# Recognizing strands and loops on mitochondrial oligoribonuclease

A site built from strands, helices and loops poses two chemical problems at once: its backbone groups need hydrogen-bond partners, and its nonpolar side chains need a cover of matching shape. Here the site belongs to mitochondrial oligoribonuclease from Bilateria, and the partner is a 64-residue minibinder. None of these binders has been made or assayed, and all structures and outcomes are computed.

Target sequence: MTGLDIEKDQIIEMACLITDSDLNILAEGPNLIIQQPSDLLDSMSDWCKEHHGKSGLTQAVRESKTTLQQAEYEFLSFVRQHTPPGICPLAGNSVHADKKFLDKYMPQFMRHLHYRIIDVSTVKELCRRWHPEEFDLAPKKTASHRALDDIRESINELTFYRENVFKKKADEKKRKMQENGEPPKPKQEASS

Starting binder: MTLKEFLNEPGKKDEQKIYLEILRRKLKEEMAALGDPREYSPEDLNRAFQRIAKAIPFVWVKVN

This is the structural model for those sequences.
Amino acid sequence: MTGLDIEKDQIIEMACLITDSDLNILAEGPNLIIQQPSDLLDSMSDWCKEHHGKSGLTQAVRESKTTLQQAEYEFLSFVRQHTPPGICPLAGNSVHADKKFLDKYMPQFMRHLHYRIIDVSTVKELCRRWHPEEFDLAPKKTASHRALDDIRESINELTFYRENVFKKKADEKKRKMQENGEPPKPKQEASS
Amino acid sequence: MTLKEFLNEPGKKDEQKIYLEILRRKLKEEMAALGDPREYSPEDLNRAFQRIAKAIPFVWVKVN
Repeated sequence: MTGLDIEKDQIIEMACLITDSDLNILAEGPNLIIQQPSDLLDSMSDWCKEHHGKSGLTQAVRESKTTLQQAEYEFLSFVRQHTPPGICPLAGNSVHADKKFLDKYMPQFMRHLHYRIIDVSTVKELCRRWHPEEFDLAPKKTASHRALDDIRESINELTFYRENVFKKKADEKKRKMQENGEPPKPKQEASS
Repeated sequence: MTLKEFLNEPGKKDEQKIYLEILRRKLKEEMAALGDPREYSPEDLNRAFQRIAKAIPFVWVKVN
């Protein structure tokens, strides 16, 4: 985004990826850089100019021939191929901000989705407060220059919380059953 | 739209096949987690089927 102001700022890059409810990747979608006027790019804040300059994103936007309308068509085609209409939530970190821009600039893409979101940042903030030791072990974000890599990091973060916070309670229940003389259920293989 | 309505919608075979593959994969996981079939309780089976019916994909995005 060229900034956070929904009234004047624009989308410059978007990526999409589909998982099942267990966070296994079902399909990797497009990663598109969306053309914008050079005067809009030159008017960005100093923080945006530095951040997008370091990643090479600003130059890639200047060179892109992909319009917003073409990008929406490609993302909508992708999600229609892999998901049923109207029931799948939008997912990501702080994804309410992404949703605000997508509701304005890609309304046909958003019409395919359910209105609810899966925001990993909400789970993160709960884990920071309720499970600080596990939170300190969570995967650190890297200096990524690609939106698809950011999505993969979000999936890895949510997977970490599932395995180390949500499943920890289930593992404790199994241990207590073994201590009370109840045999564990046999023949358990890792699910994928 | 309900899952039943979607699965019966004409002209949607490719989308339906993809969703059925998601459900089939979830079924395999739930049966493996239950362990020995001779030890399945009706309650465990019902909870597994409820989880299968609620296996809804996530659409992940990053917008810059």

Every mutation is in the binder. Each variant is compared with the baseline, the best design up to that point.

## 1. p.Ile56Glu/p.Phe58Ile

Ile56, in a binder loop, rests against target Ile87 and Cys88. Phe58, in the binder's strand, pairs its backbone with target Thr19 and contacts Ser21, Leu23, Pro89 and Ile118. Predicted binding is about the same after both mutations, so the baseline stays. Glu56 only grazes the target, while Ile58 keeps the Thr19 and Ile118 interactions, which may be sufficient.

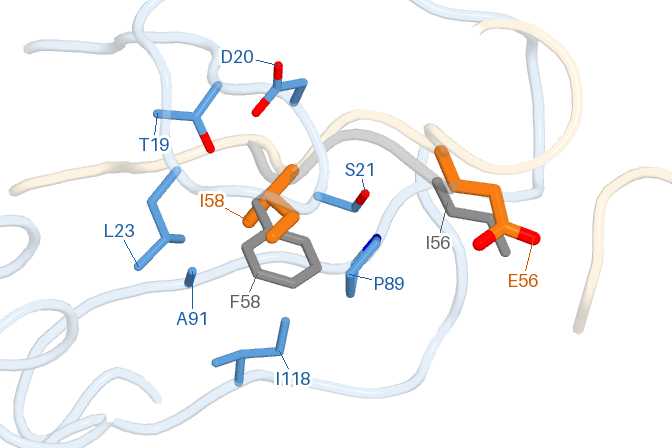
Mutations p.Ile56Glu/p.Phe58Ile, with old side chains gray, new ones orange and target residues, including Thr19, Ser21 and Ile118, blue. These views use one predicted model apiece and draw its polar contacts as dashes; a bond that most other predictions lack is treated as absent in the text.

## 2. p.Gln16Lys/p.Ile56Glu/p.Phe58Ile

The same pair is joined by a mutation at Gln16, which lies in the binder's second helix without a steady target contact. The combination is expected neither to help nor to hurt. Lys16 also finds no partner, which probably explains why it adds nothing.

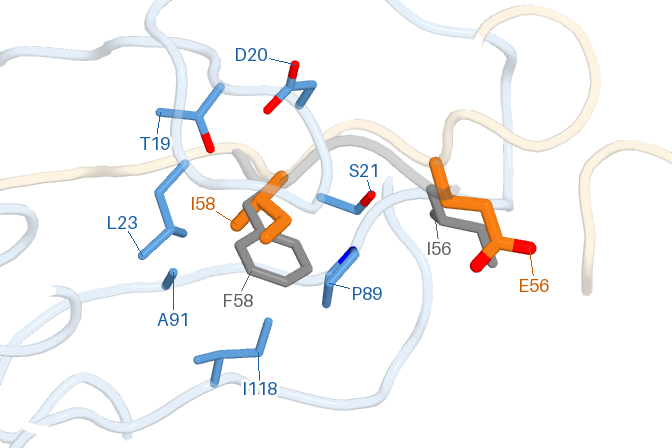
Mutations p.Ile56Glu/p.Phe58Ile beside target Thr19, Asp20, Ser21 and Ile118.

## 3. p.Ile22His/p.Val63Tyr

Binder Ile22, in the second helix, brushes target His82. Val63, on the binder's strand, nestles among target Met1, Ile11, Asp98 and Leu102. This variant is predicted to bind more weakly and is dropped. It cannot be placed reliably on the target. Tyrosine may be too bulky for the valine's niche, but either mutation could be responsible.

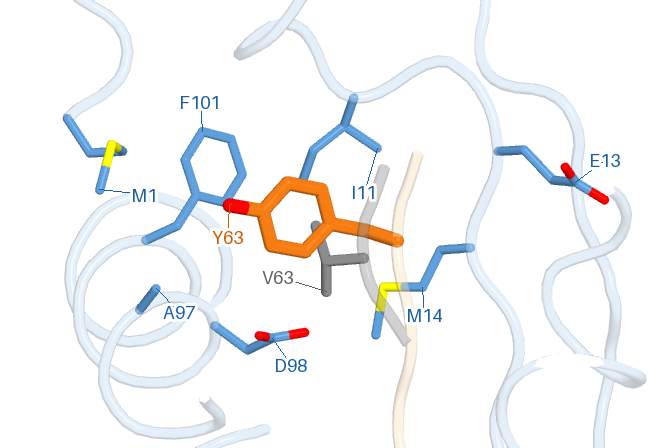
Mutation p.Val63Tyr with target Met1, Ile11, Asp98 and Phe101.

## 4. p.Ile18Thr

Ile18 of the binder's second helix leans on target Gln81 and His82. Threonine leaves predicted binding essentially unchanged. The smaller, more polar residue still reaches His82, suggesting that the full isoleucine side chain contributes little.

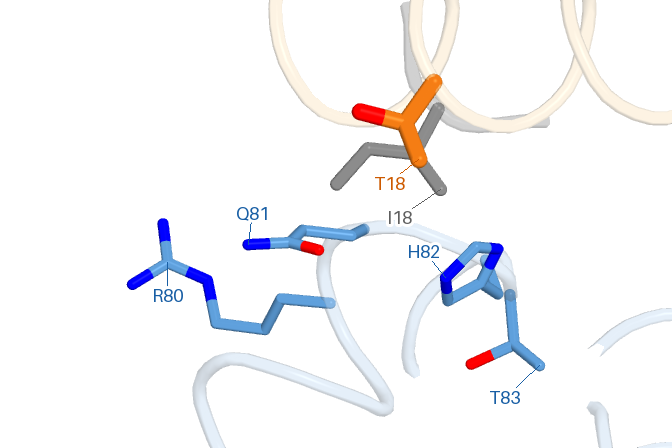
Mutation p.Ile18Thr near target Gln81 and His82, with the old binder overlaid on the new pose.

## 5. p.Phe58Ile

Binder Phe58, which touches target Ser21, Leu23, Pro89 and Ile118, now changes alone. No appreciable effect is expected. Ile58 retains only the Ile118 contact and the backbone bond to target Thr19. Its β-branched shape suits a strand and may offset the loss of the ring.

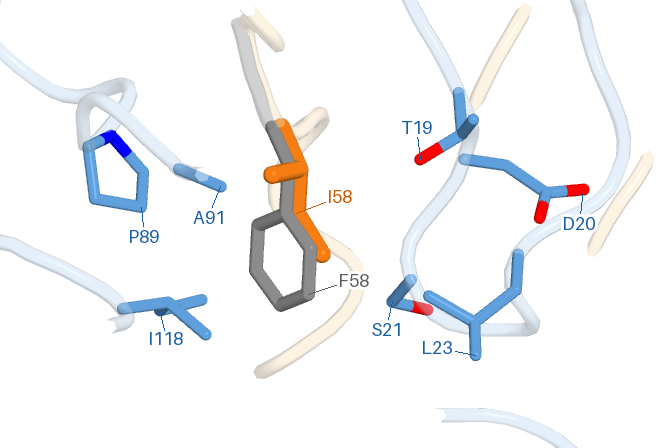
Mutation p.Phe58Ile among target Thr19, Leu23, Pro89 and Ile118.

## 6. p.Glu15Tyr/p.Ile56Phe

Glu15, in the binder's second helix, has no lasting target partner, while binder Ile56 meets target Ile87 and Cys88. The variant is predicted to bind about as well as the baseline. Tyr15 skims target His82 and Phe56 lies against Ile87, so neither ring appears to find a pocket.

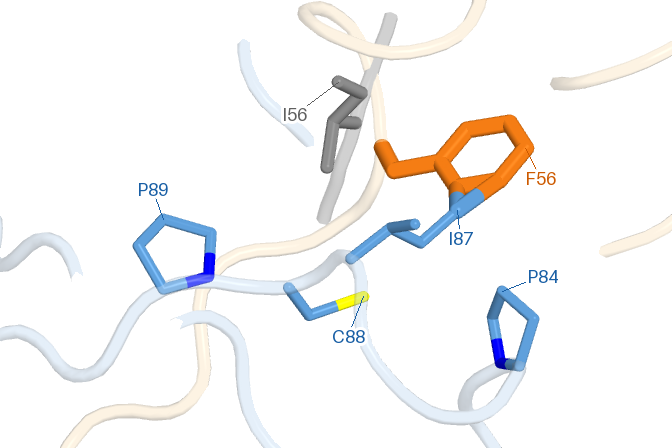
Mutation p.Ile56Phe beside target Pro84, Ile87, Cys88 and Pro89.

## 7. p.Tyr19His/p.Gly35Gln/p.Phe58Trp

In the binder, second-helix Tyr19 touches target Pro84, loop residue Gly35 has no steady partner, and Phe58 covers the patch around target Ile118. Predicted binding again holds level, and the starting design remains the baseline. The binder shifts: Trp58 extends to target Leu158, while His19 loses Pro84. Gains and losses may cancel.

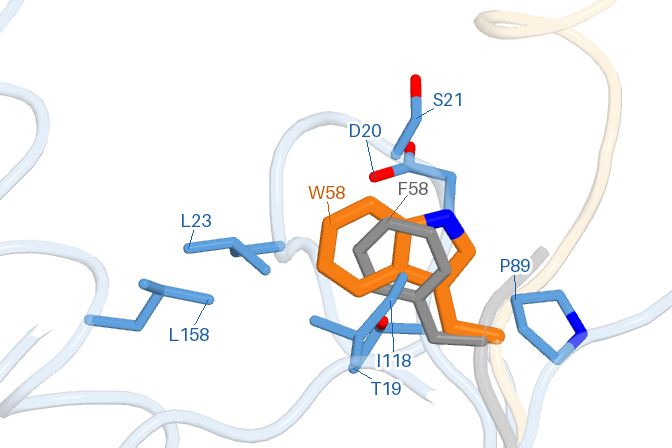
Mutation p.Phe58Trp with target Leu23, Pro89, Ile118 and Leu158.

## 8. p.Lys12Leu/p.Ile56Glu/p.Phe58Ile

The mutations of variant 1 return with one at Lys12, a binder loop residue lacking steady target contact. The set is expected to help, and all three enter the baseline. Glu56 now forms a backbone hydrogen bond with target Ser21. Comparison with variant 1 points to Leu12 as the difference, yet it has no steady partner, so its contacts do not explain the gain.

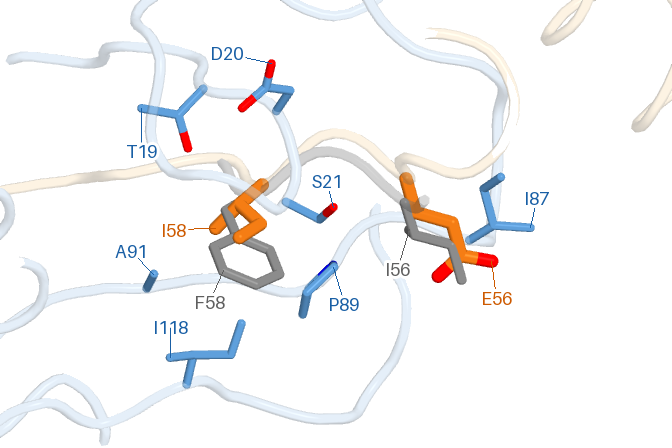
Mutations p.Ile56Glu/p.Phe58Ile near target Thr19, Ser21, Ile87 and Ile118.

## 9. p.Tyr40Pro

Tyr40 occupies a binder loop and makes no sustained contact with the target. With proline there, the binder is predicted to bind far more tightly, and the mutation is kept. Pro40 also stays off the target, but binder Gly11 and Leu12 now engage target Arg111, and binder Glu15 meets target Pro85. Proline restricts backbone rotation, so it may favor a loop shape that positions the helices better.

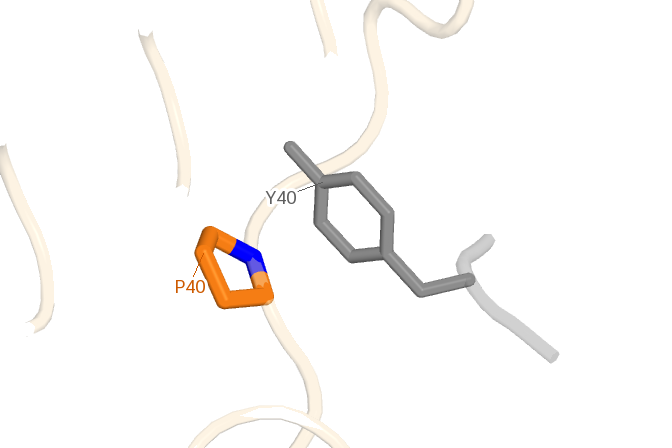
Mutation p.Tyr40Pro, with the old binder overlaid on the new pose and no target residue near enough to draw.

## 10. p.Val63Ile

In this baseline, binder Val63 sits among target Met1, Ile11, Met14, Asp98 and Leu102. Isoleucine is expected to make little difference and is not adopted. It preserves those contacts and adds target Phe101, so the niche seems to accept an extra carbon without rewarding it.

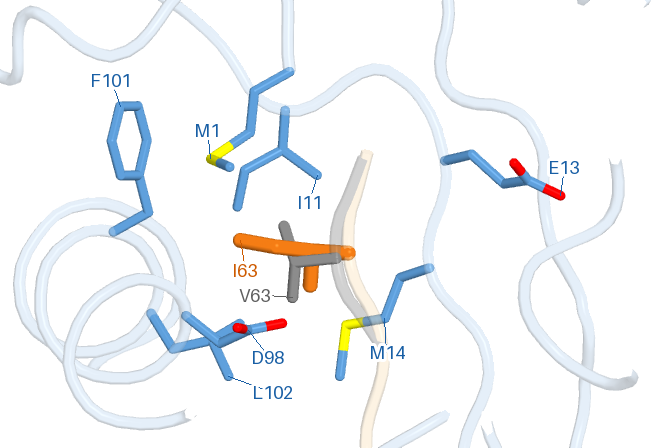
Mutation p.Val63Ile among target Ile11, Met14, Phe101 and Leu102.

## 11. p.Glu15Ile/p.Gln16Asn/p.Lys62Asn

Binder Glu15 contacts target Pro85 and forms a salt bridge with Arg111, while binder Gln16 grazes the same proline. Lys62, on the binder's strand, lies along target Ala147, Asp150 and Ile151. Together the mutations are expected to hurt badly, and they are discarded.

Ile15 cannot form the salt bridge, and binder Leu12 loses Arg111 too. Asn62 hydrogen-bonds to Asp150 but no longer reaches Ala147. Lost charge pairing and reduced nonpolar cover are both plausible causes.

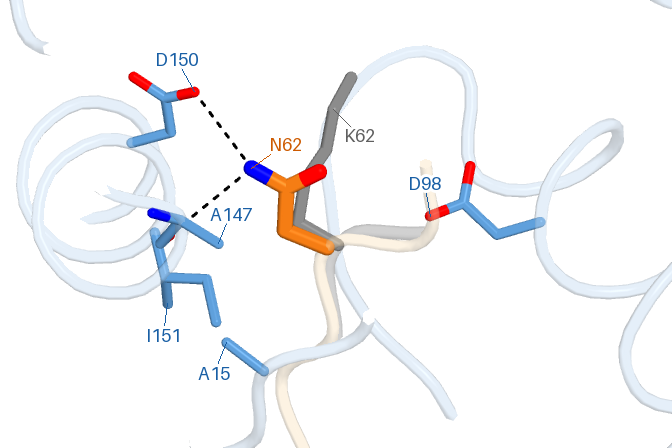
Mutation p.Lys62Asn beside target Ala147, Asp150 and Ile151.

## 12. p.Gln16Lys/p.Ala53Ile

Binder Gln16 lightly touches target Pro85, and Ala53, in the binder's third helix, has no steady partner. The variant is predicted to bind more tightly and becomes the baseline. Lys16 remains at the fringe of Pro85, and Ile53 just reaches target Pro84 and Ile87. Added nonpolar bulk beside this loop may help, but the contacts are faint and neither mutation is tested alone.

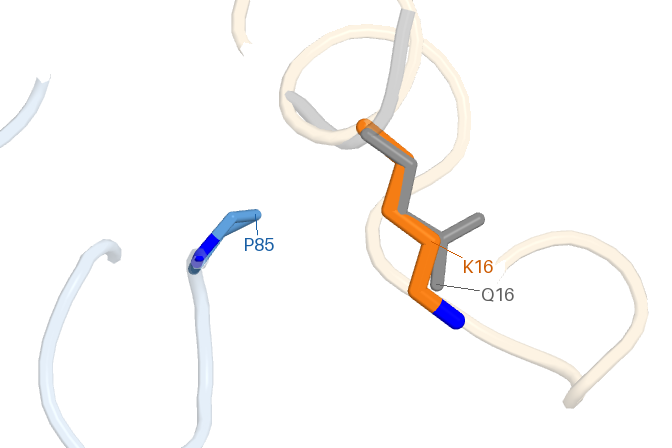
Mutation p.Gln16Lys next to target Pro85.

## 13. p.Phe6Ile/p.Leu12Tyr/p.Ile18Tyr

Phe6, in the binder's first helix, covers target Pro84, Pro85 and Ile87. Binder Leu12 touches target Pro85 and Arg111, and binder Ile18 meets target Arg80. Much weaker binding is predicted, so the baseline stands. Both tyrosines keep their predecessors' partners, but Ile6 loses hold of the target loop. The missing ring is a reasonable suspect, although the tyrosines may share the blame.

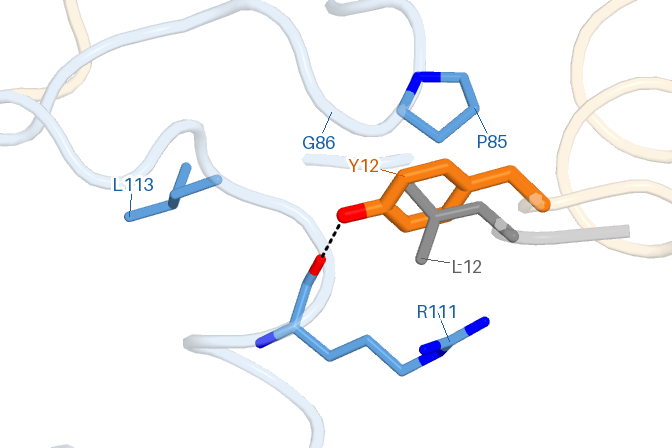
Mutation p.Leu12Tyr with target Pro85, Gly86 and Arg111.

## 14. p.Glu56Ser

Binder loop residue Glu56 makes only glancing contact with target Thr19, Asp20 and Ser21. The mutation is expected to be neutral and is not retained. Serine skims the same residues, suggesting that neither length nor charge matters much here.

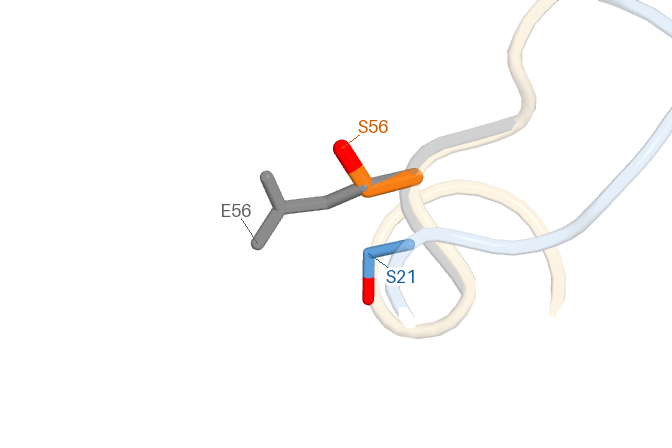
Mutation p.Glu56Ser beside target Ser21.

## 15. p.Lys62His/p.Asn64Tyr

Binder Lys62 lies against target Ala147, Asp150 and Ile151. The binder's terminal Asn64 makes backbone bonds to target Met1, Ile12 and Glu13, plus another hydrogen bond to Glu13. Predicted affinity scarcely moves, and the baseline stays. His62 keeps the lysine's contacts. Tyr64 trades the extra Glu13 bond for one to Asp150 and reaches target Leu57 and Ala147. Intact backbone pairing may underlie the tolerance at the terminus.

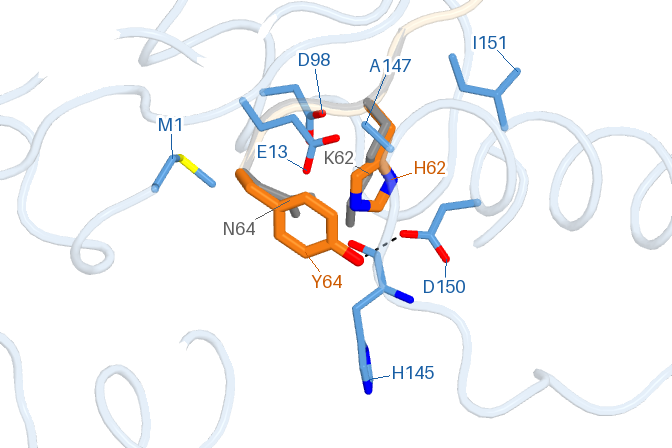
Mutations p.Lys62His/p.Asn64Tyr near target Glu13, Ala147, Asp150 and Ile151.

## 16. p.Phe6Met/p.Tyr19Arg

Binder Phe6 and Tyr19 share target Pro84 and Pro85, with the former also touching Ile87 and the latter Thr83. Replacing both is expected to hurt severely, and the variant is rejected. Met6 has no steady contact, Arg19 lies against the like-charged target Arg80, and binder Leu12 and Glu15 lose Pro85. Uncovered prolines and charge repulsion could both contribute.

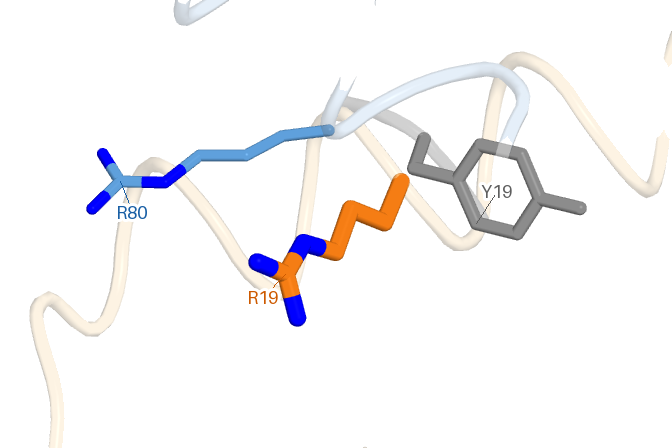
Mutation p.Tyr19Arg near target Arg80, with the old binder overlaid on the new pose.

## 17. p.Phe6Gly/p.Glu56Ser/p.Lys62Glu

Binder Phe6 covers the target's proline-rich loop, Glu56 hovers by target Ser21, and Lys62 lies beside target Asp150. This variant is predicted to bind far more weakly and is set aside. Gly6 loses the loop, while Glu62 keeps its contacts but brings negative charge close to target Asp98 and Asp150. Since Ser56 alone is neutral, the cost probably comes from one or both of these changes.

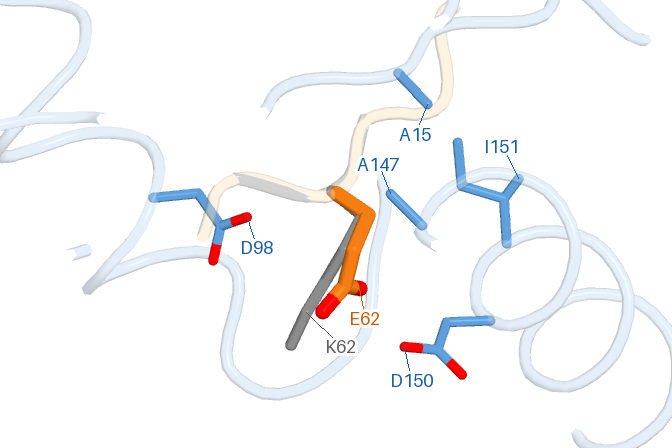
Mutation p.Lys62Glu with target Asp98, Ala147 and Asp150.

## 18. p.Phe6Trp/p.Trp60Met/p.Asn64His

Binder Phe6 rests on the proline-rich target loop, and Asn64 bonds to target Glu13. Trp60, on the binder's strand, hydrogen-bonds to target Thr19 and fills a broad pocket that includes Leu17, Ala91, Val120, Ile151 and Leu158. Little net change in binding is predicted, and the baseline is retained.

Trp6 keeps the loop contacts and adds a hydrogen bond to the backbone of target Pro85. Met60 preserves the strand pairing but fills less of the pocket, and His64 gains a bond to target Asp150. The additions may compensate for the lost packing.

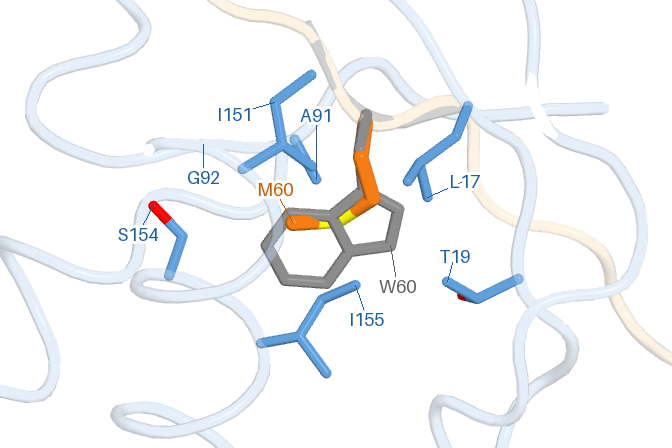
Mutation p.Trp60Met among target Leu17, Thr19, Ala91 and Ile151.

## What the target asks of a binder

The best design is variant 12, which carries p.Lys12Leu/p.Gln16Lys/p.Tyr40Pro/p.Ala53Ile/p.Ile56Glu/p.Phe58Ile. It is predicted to bind far more tightly than the start, with a confidently modelled interface.

Final binder: MTLKEFLNEPGLKDEKKIYLEILRRKLKEEMAALGDPREPSPEDLNRAFQRIIKAEPIVWVKVN

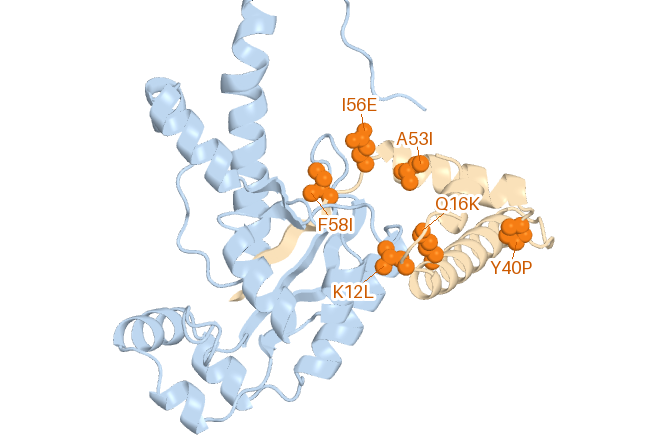
The final complex, with the target pale blue, the binder pale orange and side chains that differ from the start as orange spheres.

The predictions favor a binder strand, residues 58 to 64, that pairs with the target's backbone and presents nonpolar side chains at Val59, Trp60, Val61 and Val63. Position 58 accepts isoleucine, phenylalanine or tryptophan, and position 63 valine or isoleucine. Methionine at 60 is tolerated, though it is tried only alongside other mutations. Lysine or histidine suits position 62, near the target's aspartates, while positions 56 and 64 are permissive.

A second patch covers target Pro84, Pro85 and Ile87 and extends to Arg111. Here the predictions favor aromatic rings at binder positions 6 and 19, whose flat faces suit proline, along with leucine at 12 and a salt-bridging glutamate at 15. Away from the interface, they strongly favor proline at binder position 40.

The changes to avoid are inferred from combined mutations, so each is less certain. The predictions argue against removing the binder's ring at 6, breaking the salt bridge at 15, placing arginine at 19, using glutamate or asparagine at 62, and combining histidine at 22 with tyrosine at 63.